User: A phenylalanine sits on one helix of my target, near a group of strands. The target is a DUF721 domain-containing protein from a Poribacteria bacterium, possibly just one domain of it, and the binder is a 91-residue minibinder.

Target: MMQYKNTKKNLTEFQSAVVEVYRQQLAKYLPGVDILDAFATDGIIQVRLNDAAMRDFATGKRVVRLAIKVEDQFNVTLLPHVIPHEN

Starting binder: MSEEEEEEEEIEERIIRKIEELIKIAEEILSKEELTEEDEKKLAKILEKLDNLIAELDELGYPVSSVIDDVRYLKRIFVKIIDDDEEEEED

Predicted complex (target, then binder):
């Protein structure tokens, strides 16, 4: 039986700046894709996006590309999430 | 309480197994030199499912770092294929 405890934490000032850069990149290249929430888990920056992030294949690719560029720029781990939708 | 071995797994373990399965499928698709439209649709679905499953792990308090490296690797391959198609004016 494995039990893991994962403590969500507020972003540090540095992590908040990274998320802001990602937000600006999304606003510039993918208008309509918005950040709904952001938090850190063990140094991993997690960003929840609205469902526009996966409205089509090209958008999903760009969401990922922008995140990787931000990761490379700041040497962080940045994981964008799409809010689950119901079909 | 008593253990039940009737195919009962921790929810987190089932999610991790599904993530690993989806990663394997995505890696096979991404290893192709050219992706068909059907491949692209399948990849988009897989990436969406991976995001949802990781969010579920995070909600359960599982340290997602153990699976994130694999997902980041897939995203890097995914972007390289996109770069052939994506010529945004950034000149």

What does the first round, E10F and K75F, do?

Advisor: Every structure here, and every gain, loss or tie, is a computed estimate, not a measurement. Binder E10 is in helix 1 and K75 in helix 3, with no assignable contacts because the starting binder has no reliable pose. The pair scores below the start. Adding aromatic rings leaves the placement uncertain, and the start remains the baseline.

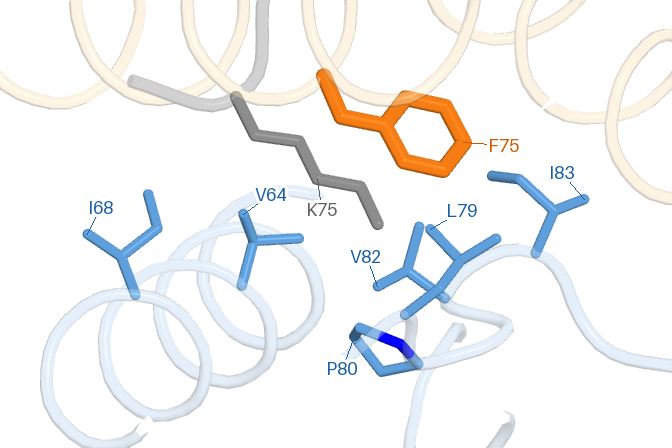
K75F near target V64, I68 and L79, with the old side chain gray, the new one orange and target residues blue. Dashes in these pictures mark polar contacts in a single prediction; a bond that most other predictions lack is treated as absent in the text.

User: What about E10Y, D58E and E88Y?

Advisor: These acids, in helix 1, helix 2 and a loop, have no known partners. Predicted affinity decreases. The binder still lacks a dependable position, so contacts offer no explanation.

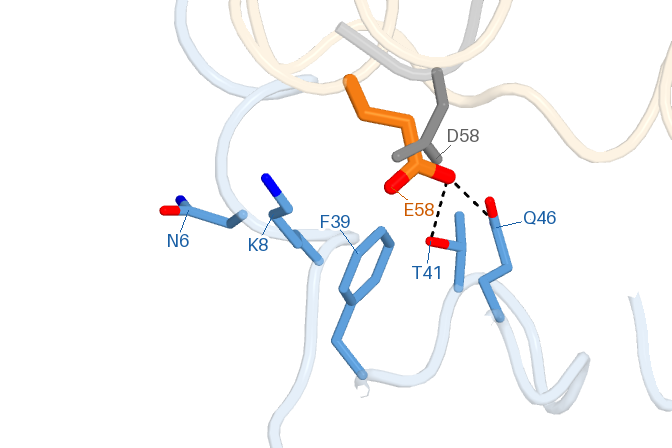
D58E near target F39, T41 and Q46.

User: And Y62R, D83E and D85E?

Advisor: Y62 is in a loop and both aspartates are in helix 3, all without established contacts. The replacements are expected to hurt. An added positive charge and longer acids leave the docking unresolved.

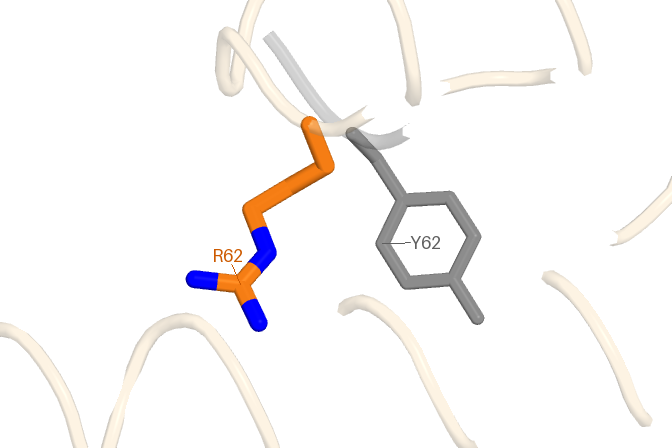
Y62R, with the old binder laid onto the new pose and no target residue close enough to draw.

User: How do D51I, G61V and F78W fare?

Advisor: They alter helix 2, a loop and helix 3, where contacts are likewise unknown. This variant ranks below the baseline, and its extra nonpolar bulk yields no trustworthy pose.

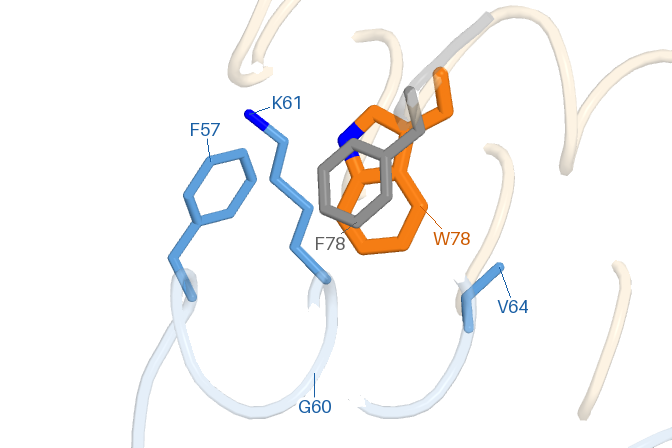
F78W near target F57, K61 and V64.

User: Suppose the round is L47F and G61A?

Advisor: Neither L47 in helix 2 nor the loop glycine has a defined partner. The pair is predicted to diminish binding, and the placement stays too uncertain to say why.

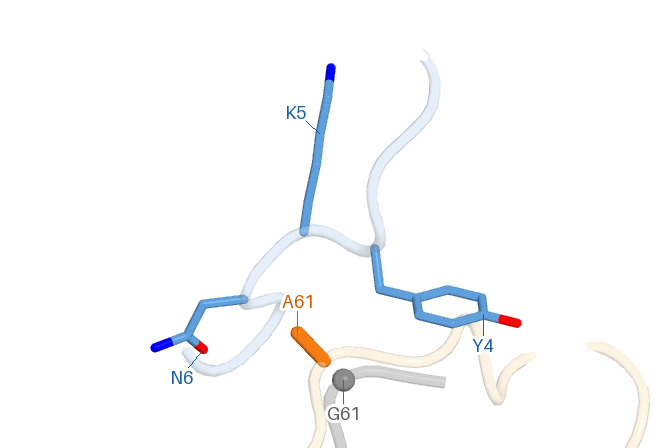
G61A near target Y4, K5 and N6.

User: What of N52E, D58E and E86D?

Advisor: The first two lie in helix 2 and the third in helix 3, again with unknown contacts. Predicted affinity decreases. All three end up acidic, and no convincing pose emerges.

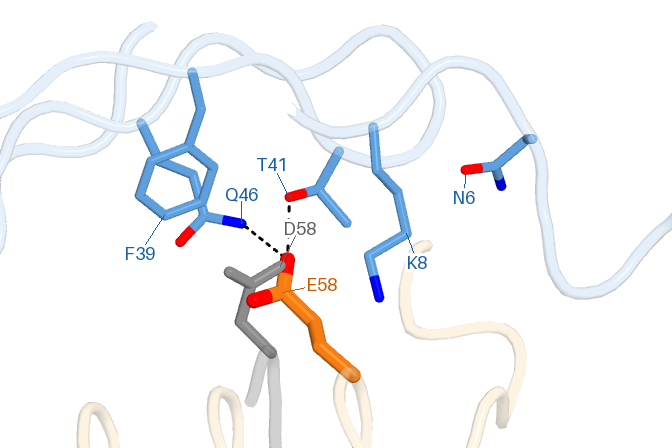
D58E near target K8, T41 and Q46.

User: What happens with E40K, A44L and D58I?

Advisor: All three are in helix 2, with no contacts yet defined. The modelled interface improves greatly, and this becomes the baseline. The binder now has a credible pose: K40 lies against target F57, L44 against F57 and G60, and I58 against strand residues T41, I44 and Q46. Leucine and lysine's carbon chain plausibly cover the aromatic ring, while isoleucine packs where an acid would be costly to bury. No single replacement can be given the credit.

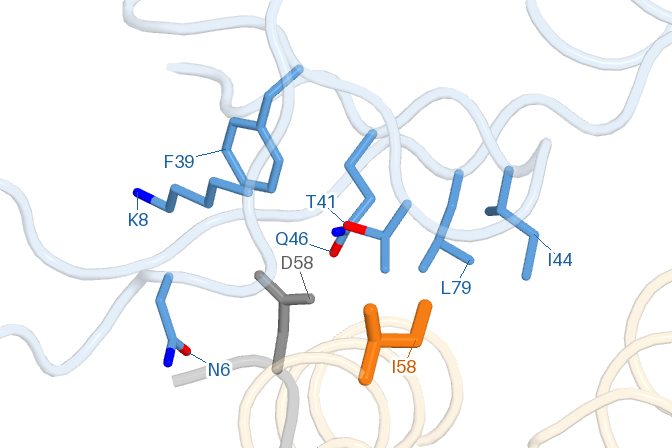
D58I near target T41, I44, Q46 and L79.

User: From there, what do L44Y and D83E do?

Advisor: Binder L44 touches target F57 and G60, and D83 forms a salt bridge with target R65. The variant scores far below the baseline. Y44 additionally reaches target V64 and E83 keeps the bridge, but binder I68 loses target I44. The bulkier ring may disturb the fit, though its effect is not isolated.

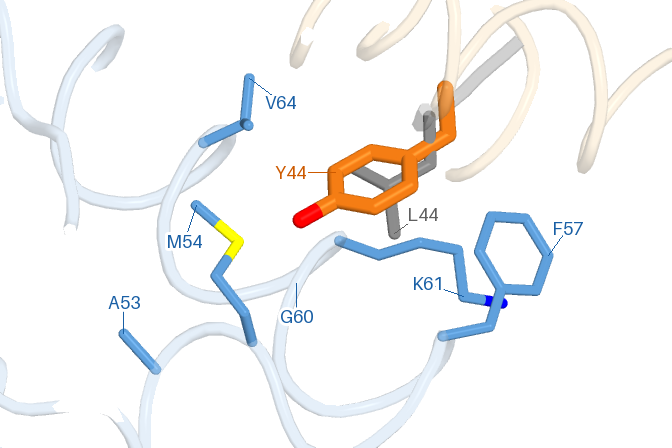
L44Y near target F57, G60 and V64.

User: How about Y62L, V64A and K75M?

Advisor: In the binder's loop, Y62 has no lasting contact and V64 grazes target I44, while K75 rests on target V64 and I68. Predicted affinity decreases sharply, and the pose becomes unreliable. Shrinking the loop residues or removing lysine's charge could each be responsible.

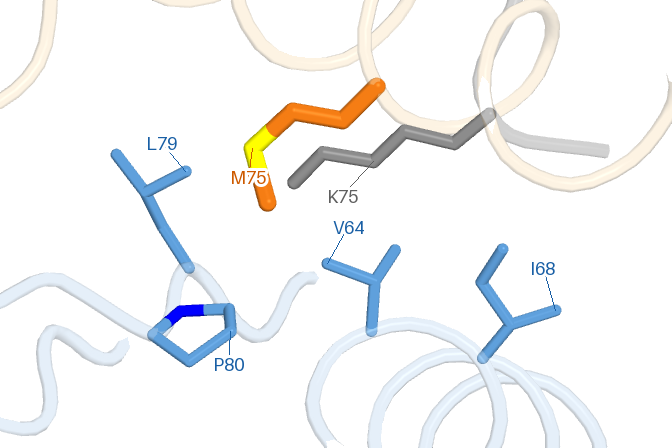
K75M near target V64, I68 and L79.

User: And E48I, V64L and R72T?

Advisor: Binder E48, in helix 2, touches target M54, and V64 brushes target I44. R72, in helix 3, forms a salt bridge with target E71, hydrogen-bonds to the V76 backbone and to T77, and leans on T77. The modelled interface deteriorates severely, leaving no dependable pose. Threonine lacks the reach and charge for arginine's network, one likely cause among the three.

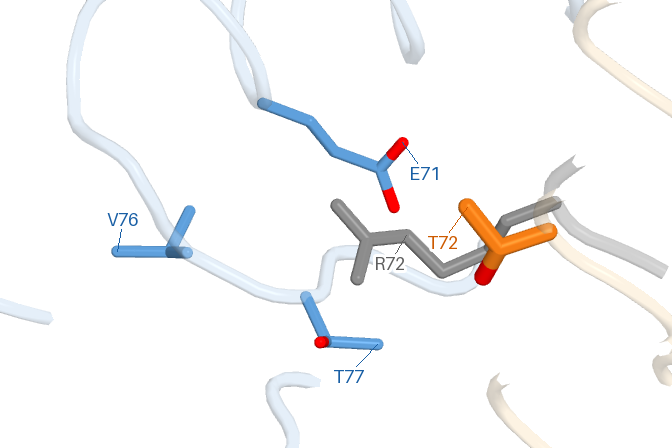
R72T near target E71, V76 and T77.

User: What comes of A55Q, L60Y and D91N?

Advisor: In helix 2, A55 sits against target H81 and L60 has no regular partner, while terminal D91 skims target Y29. The set is expected to hurt. Q55 adds a hydrogen bond to H81, Y60 grazes target K5, and N91 has no stable contact. Binder I68 and F78 lose target I44 and F57 respectively, and that lost packing may outweigh the new bond.

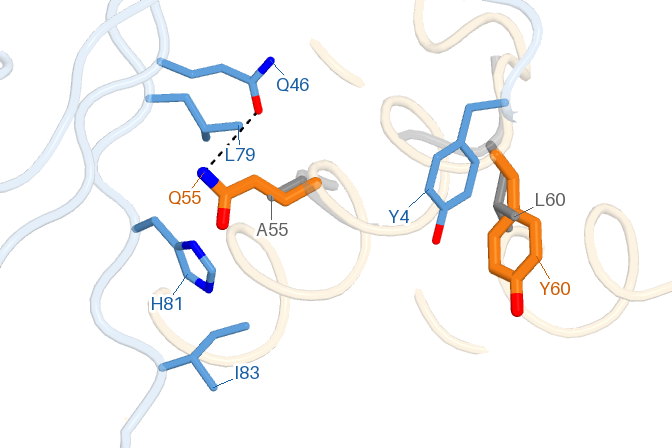
A55Q and L60Y near target Y4, Q46 and H81.

User: What about L43A and I54V?

Advisor: Both are in helix 2, where L43 makes no consistent target contact and I54 meets target L79. The pair is predicted to boost binding and becomes the baseline. A43 stays off the target, V54 keeps L79, and binder E88 loses a salt bridge with target R62. The contacts do not explain the gain, though smaller side chains might let the helix settle better.

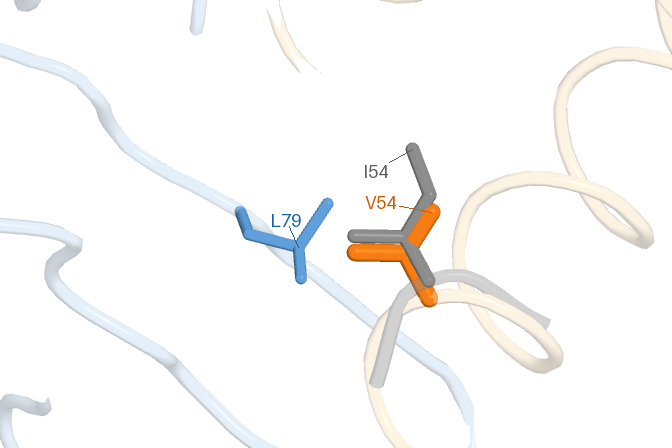
I54V beside target L79.

User: Then D51V, V64A and R72K?

Advisor: Binder D51 lies against target L79, V64 grazes target I44, and R72 holds target E71, V76 and T77. This scores far below the baseline. V51 touches L79 and H81, but binder V54 loses L79 and A64 has no lasting contact. K72 retains only T77, suggesting that positive charge alone cannot replace arginine's branched hydrogen-bonding tip. Binder K75 gains a hydrogen bond to the target L78 backbone, without making up the loss.

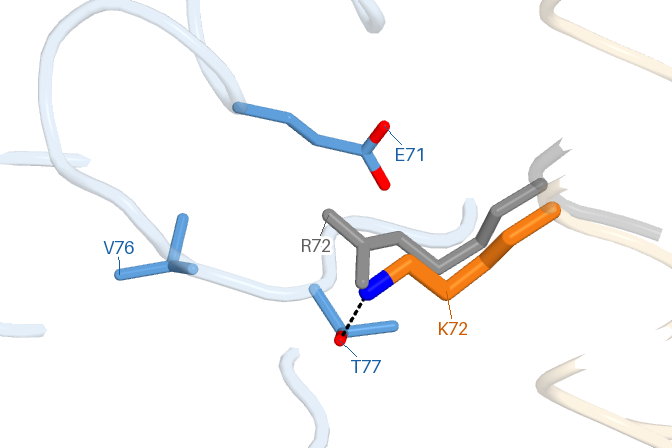
R72K near target E71, V76 and T77.

User: How do E48D and D51V fare together?

Advisor: E48 rests on target M54 and D51 on target L79. Predicted affinity decreases steeply. D48 trades M54 for a hydrogen bond to the target V82 backbone, and V51 adds H81. Binder L44 gains M54, and K75 gains target E71 and L78. However, binder N52, V54 and A55 lose V82, L79 and H81 respectively, so helix 2 seems to sit less well along that strand.

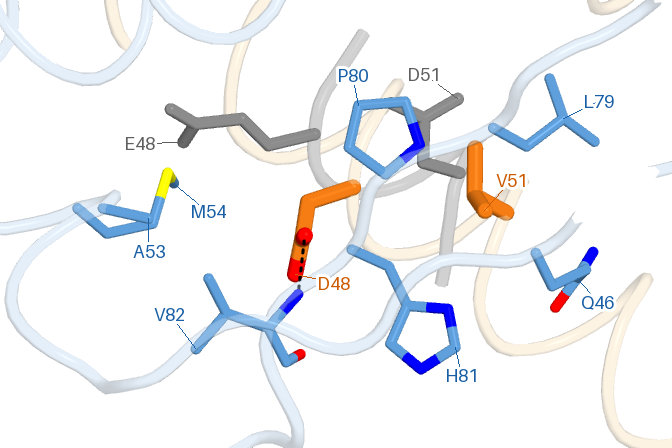
D51V and E48D near target M54, L79, H81 and V82.

User: What of K40M, L44E and D51M?

Advisor: Binder K40 touches target F57, L44 now touches F57, G60 and K61, and D51 touches L79. The modelled interface deteriorates. M40 keeps F57, M51 adds target P80, and K75 again gains E71 and L78, but E44 loses K61. A carboxylate probably suits the F57 surface less well than leucine, although the other replacements may contribute.

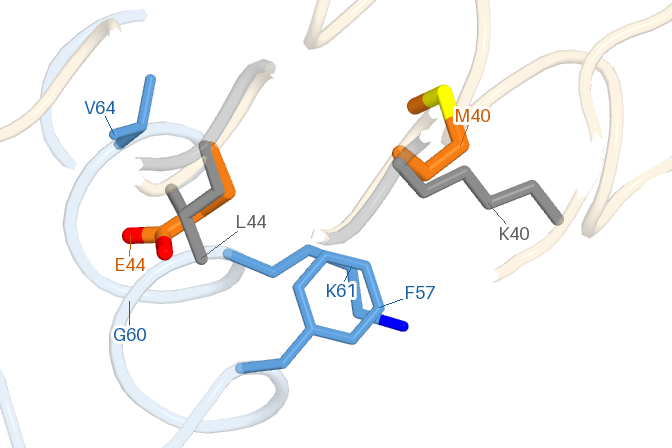
L44E and K40M near target F57, G60 and K61.

User: And E48D with V64A?

Advisor: Binder E48 contacts target M54, and V64 only brushes target I44. These are expected to hurt considerably. D48 touches M54 and V82, A64 loses its light contact, and binder E89 gains a salt bridge with target R62. Such modest changes do not account for so large a drop.

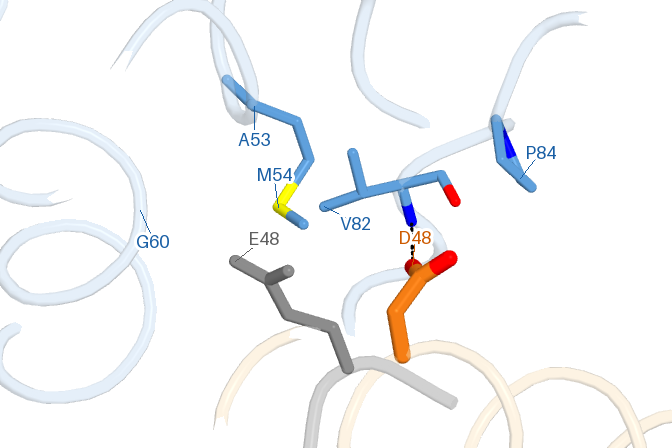
E48D near target M54 and V82.

User: What do L47Y and I81V do?

Advisor: Neither L47 in helix 2 nor I81 in helix 3 holds a target contact. The pair is predicted to diminish binding greatly. Y47 reaches target V64, V81 stays clear, and the pose shifts. Binder V64 gains a backbone hydrogen bond to target D42, and K75 gains E71 and L78, but binder K41, L44 and D51 lose F57, G60 and L79 respectively. The tyrosine may wedge helix 2 out of place.

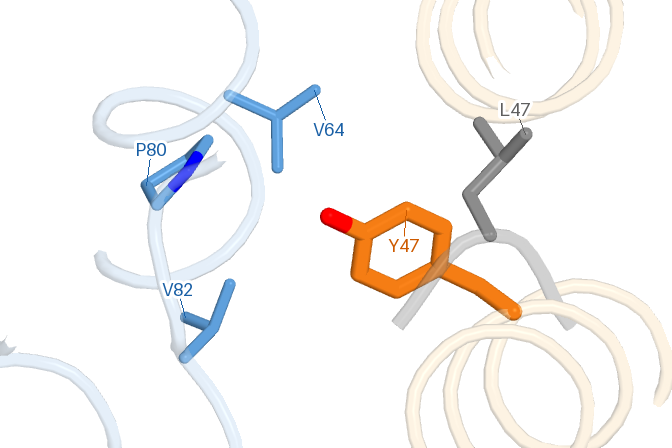
L47Y near target V64, P80 and V82.

User: How about D51V and I58Q?

Advisor: Binder D51 meets target L79, and I58 covers target T41, I44 and Q46. The variant scores far below the baseline. Q58 touches F39, T41 and I44 and hydrogen-bonds to T41, Q46 and the I44 backbone. V51 adds H81 and a backbone hydrogen bond to Q46, and K75 gains E71 and L78, while binder A55 loses H81. The new bonds may not repay the cost of taking polar groups out of water, but D51V also appears in other large losses and could be responsible.

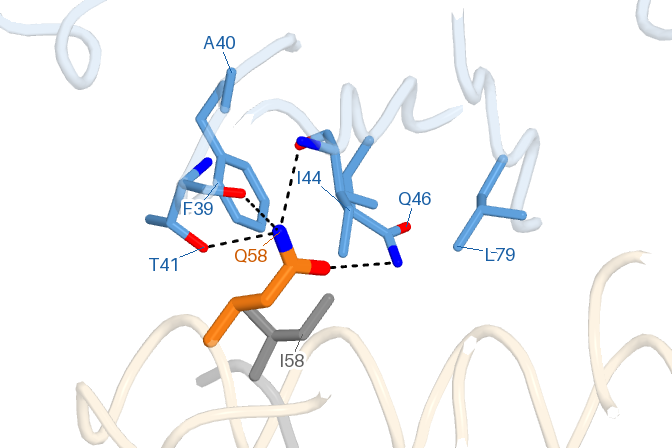
I58Q near target F39, T41, I44 and Q46.

User: Which design is best overall?

Advisor: The one carrying E40K, L43A, A44L, I54V and D58I, which scores far above the start and has a confidently predicted interface.

Final binder: MSEEEEEEEEIEERIIRKIEELIKIAEEILSKEELTEEDKKKALKILEKLDNLVAELIELGYPVSSVIDDVRYLKRIFVKIIDDDEEEEED

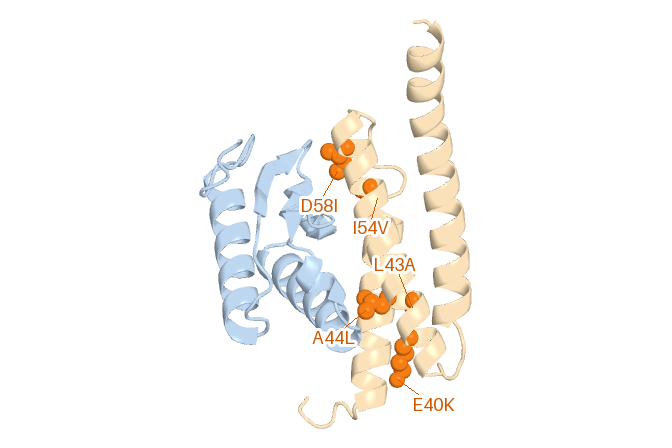
The final complex, with the target pale blue, the binder pale orange and side chains that differ from the start as orange spheres.

User: So what does this target want from a binder?

Advisor: The predictions favor nonpolar packing around target F57, supplied by binder L44, F78, I82 and the carbon chains of K40 and K41. Along the target's strands they favor compact side chains, with I58 on T41, I44 and Q46, D51 and V54 on L79, and A55 on H81. Nearby, binder N52 hydrogen-bonds to the V82 backbone and E48 lies against M54.

Helix 3 adds packing and complementary charge. Binder K75 and V79 cover target V64, with V79 also touching R65 and I68. R72 engages target E71, V76 and T77, R76 pairs with E71 and D72, and the acids D83 and E86 meet R65, with E86 also reaching K61.

Since every round combines replacements, the cautions are tentative. The predictions disfavor variants with tyrosine or glutamate at binder position 44, aromatics at 47, nonpolar residues at 51 or polar ones at 58, and those that replace E48, V64 or R72. They favor keeping both helices seated over adding hydrogen bonds at the expense of existing packing.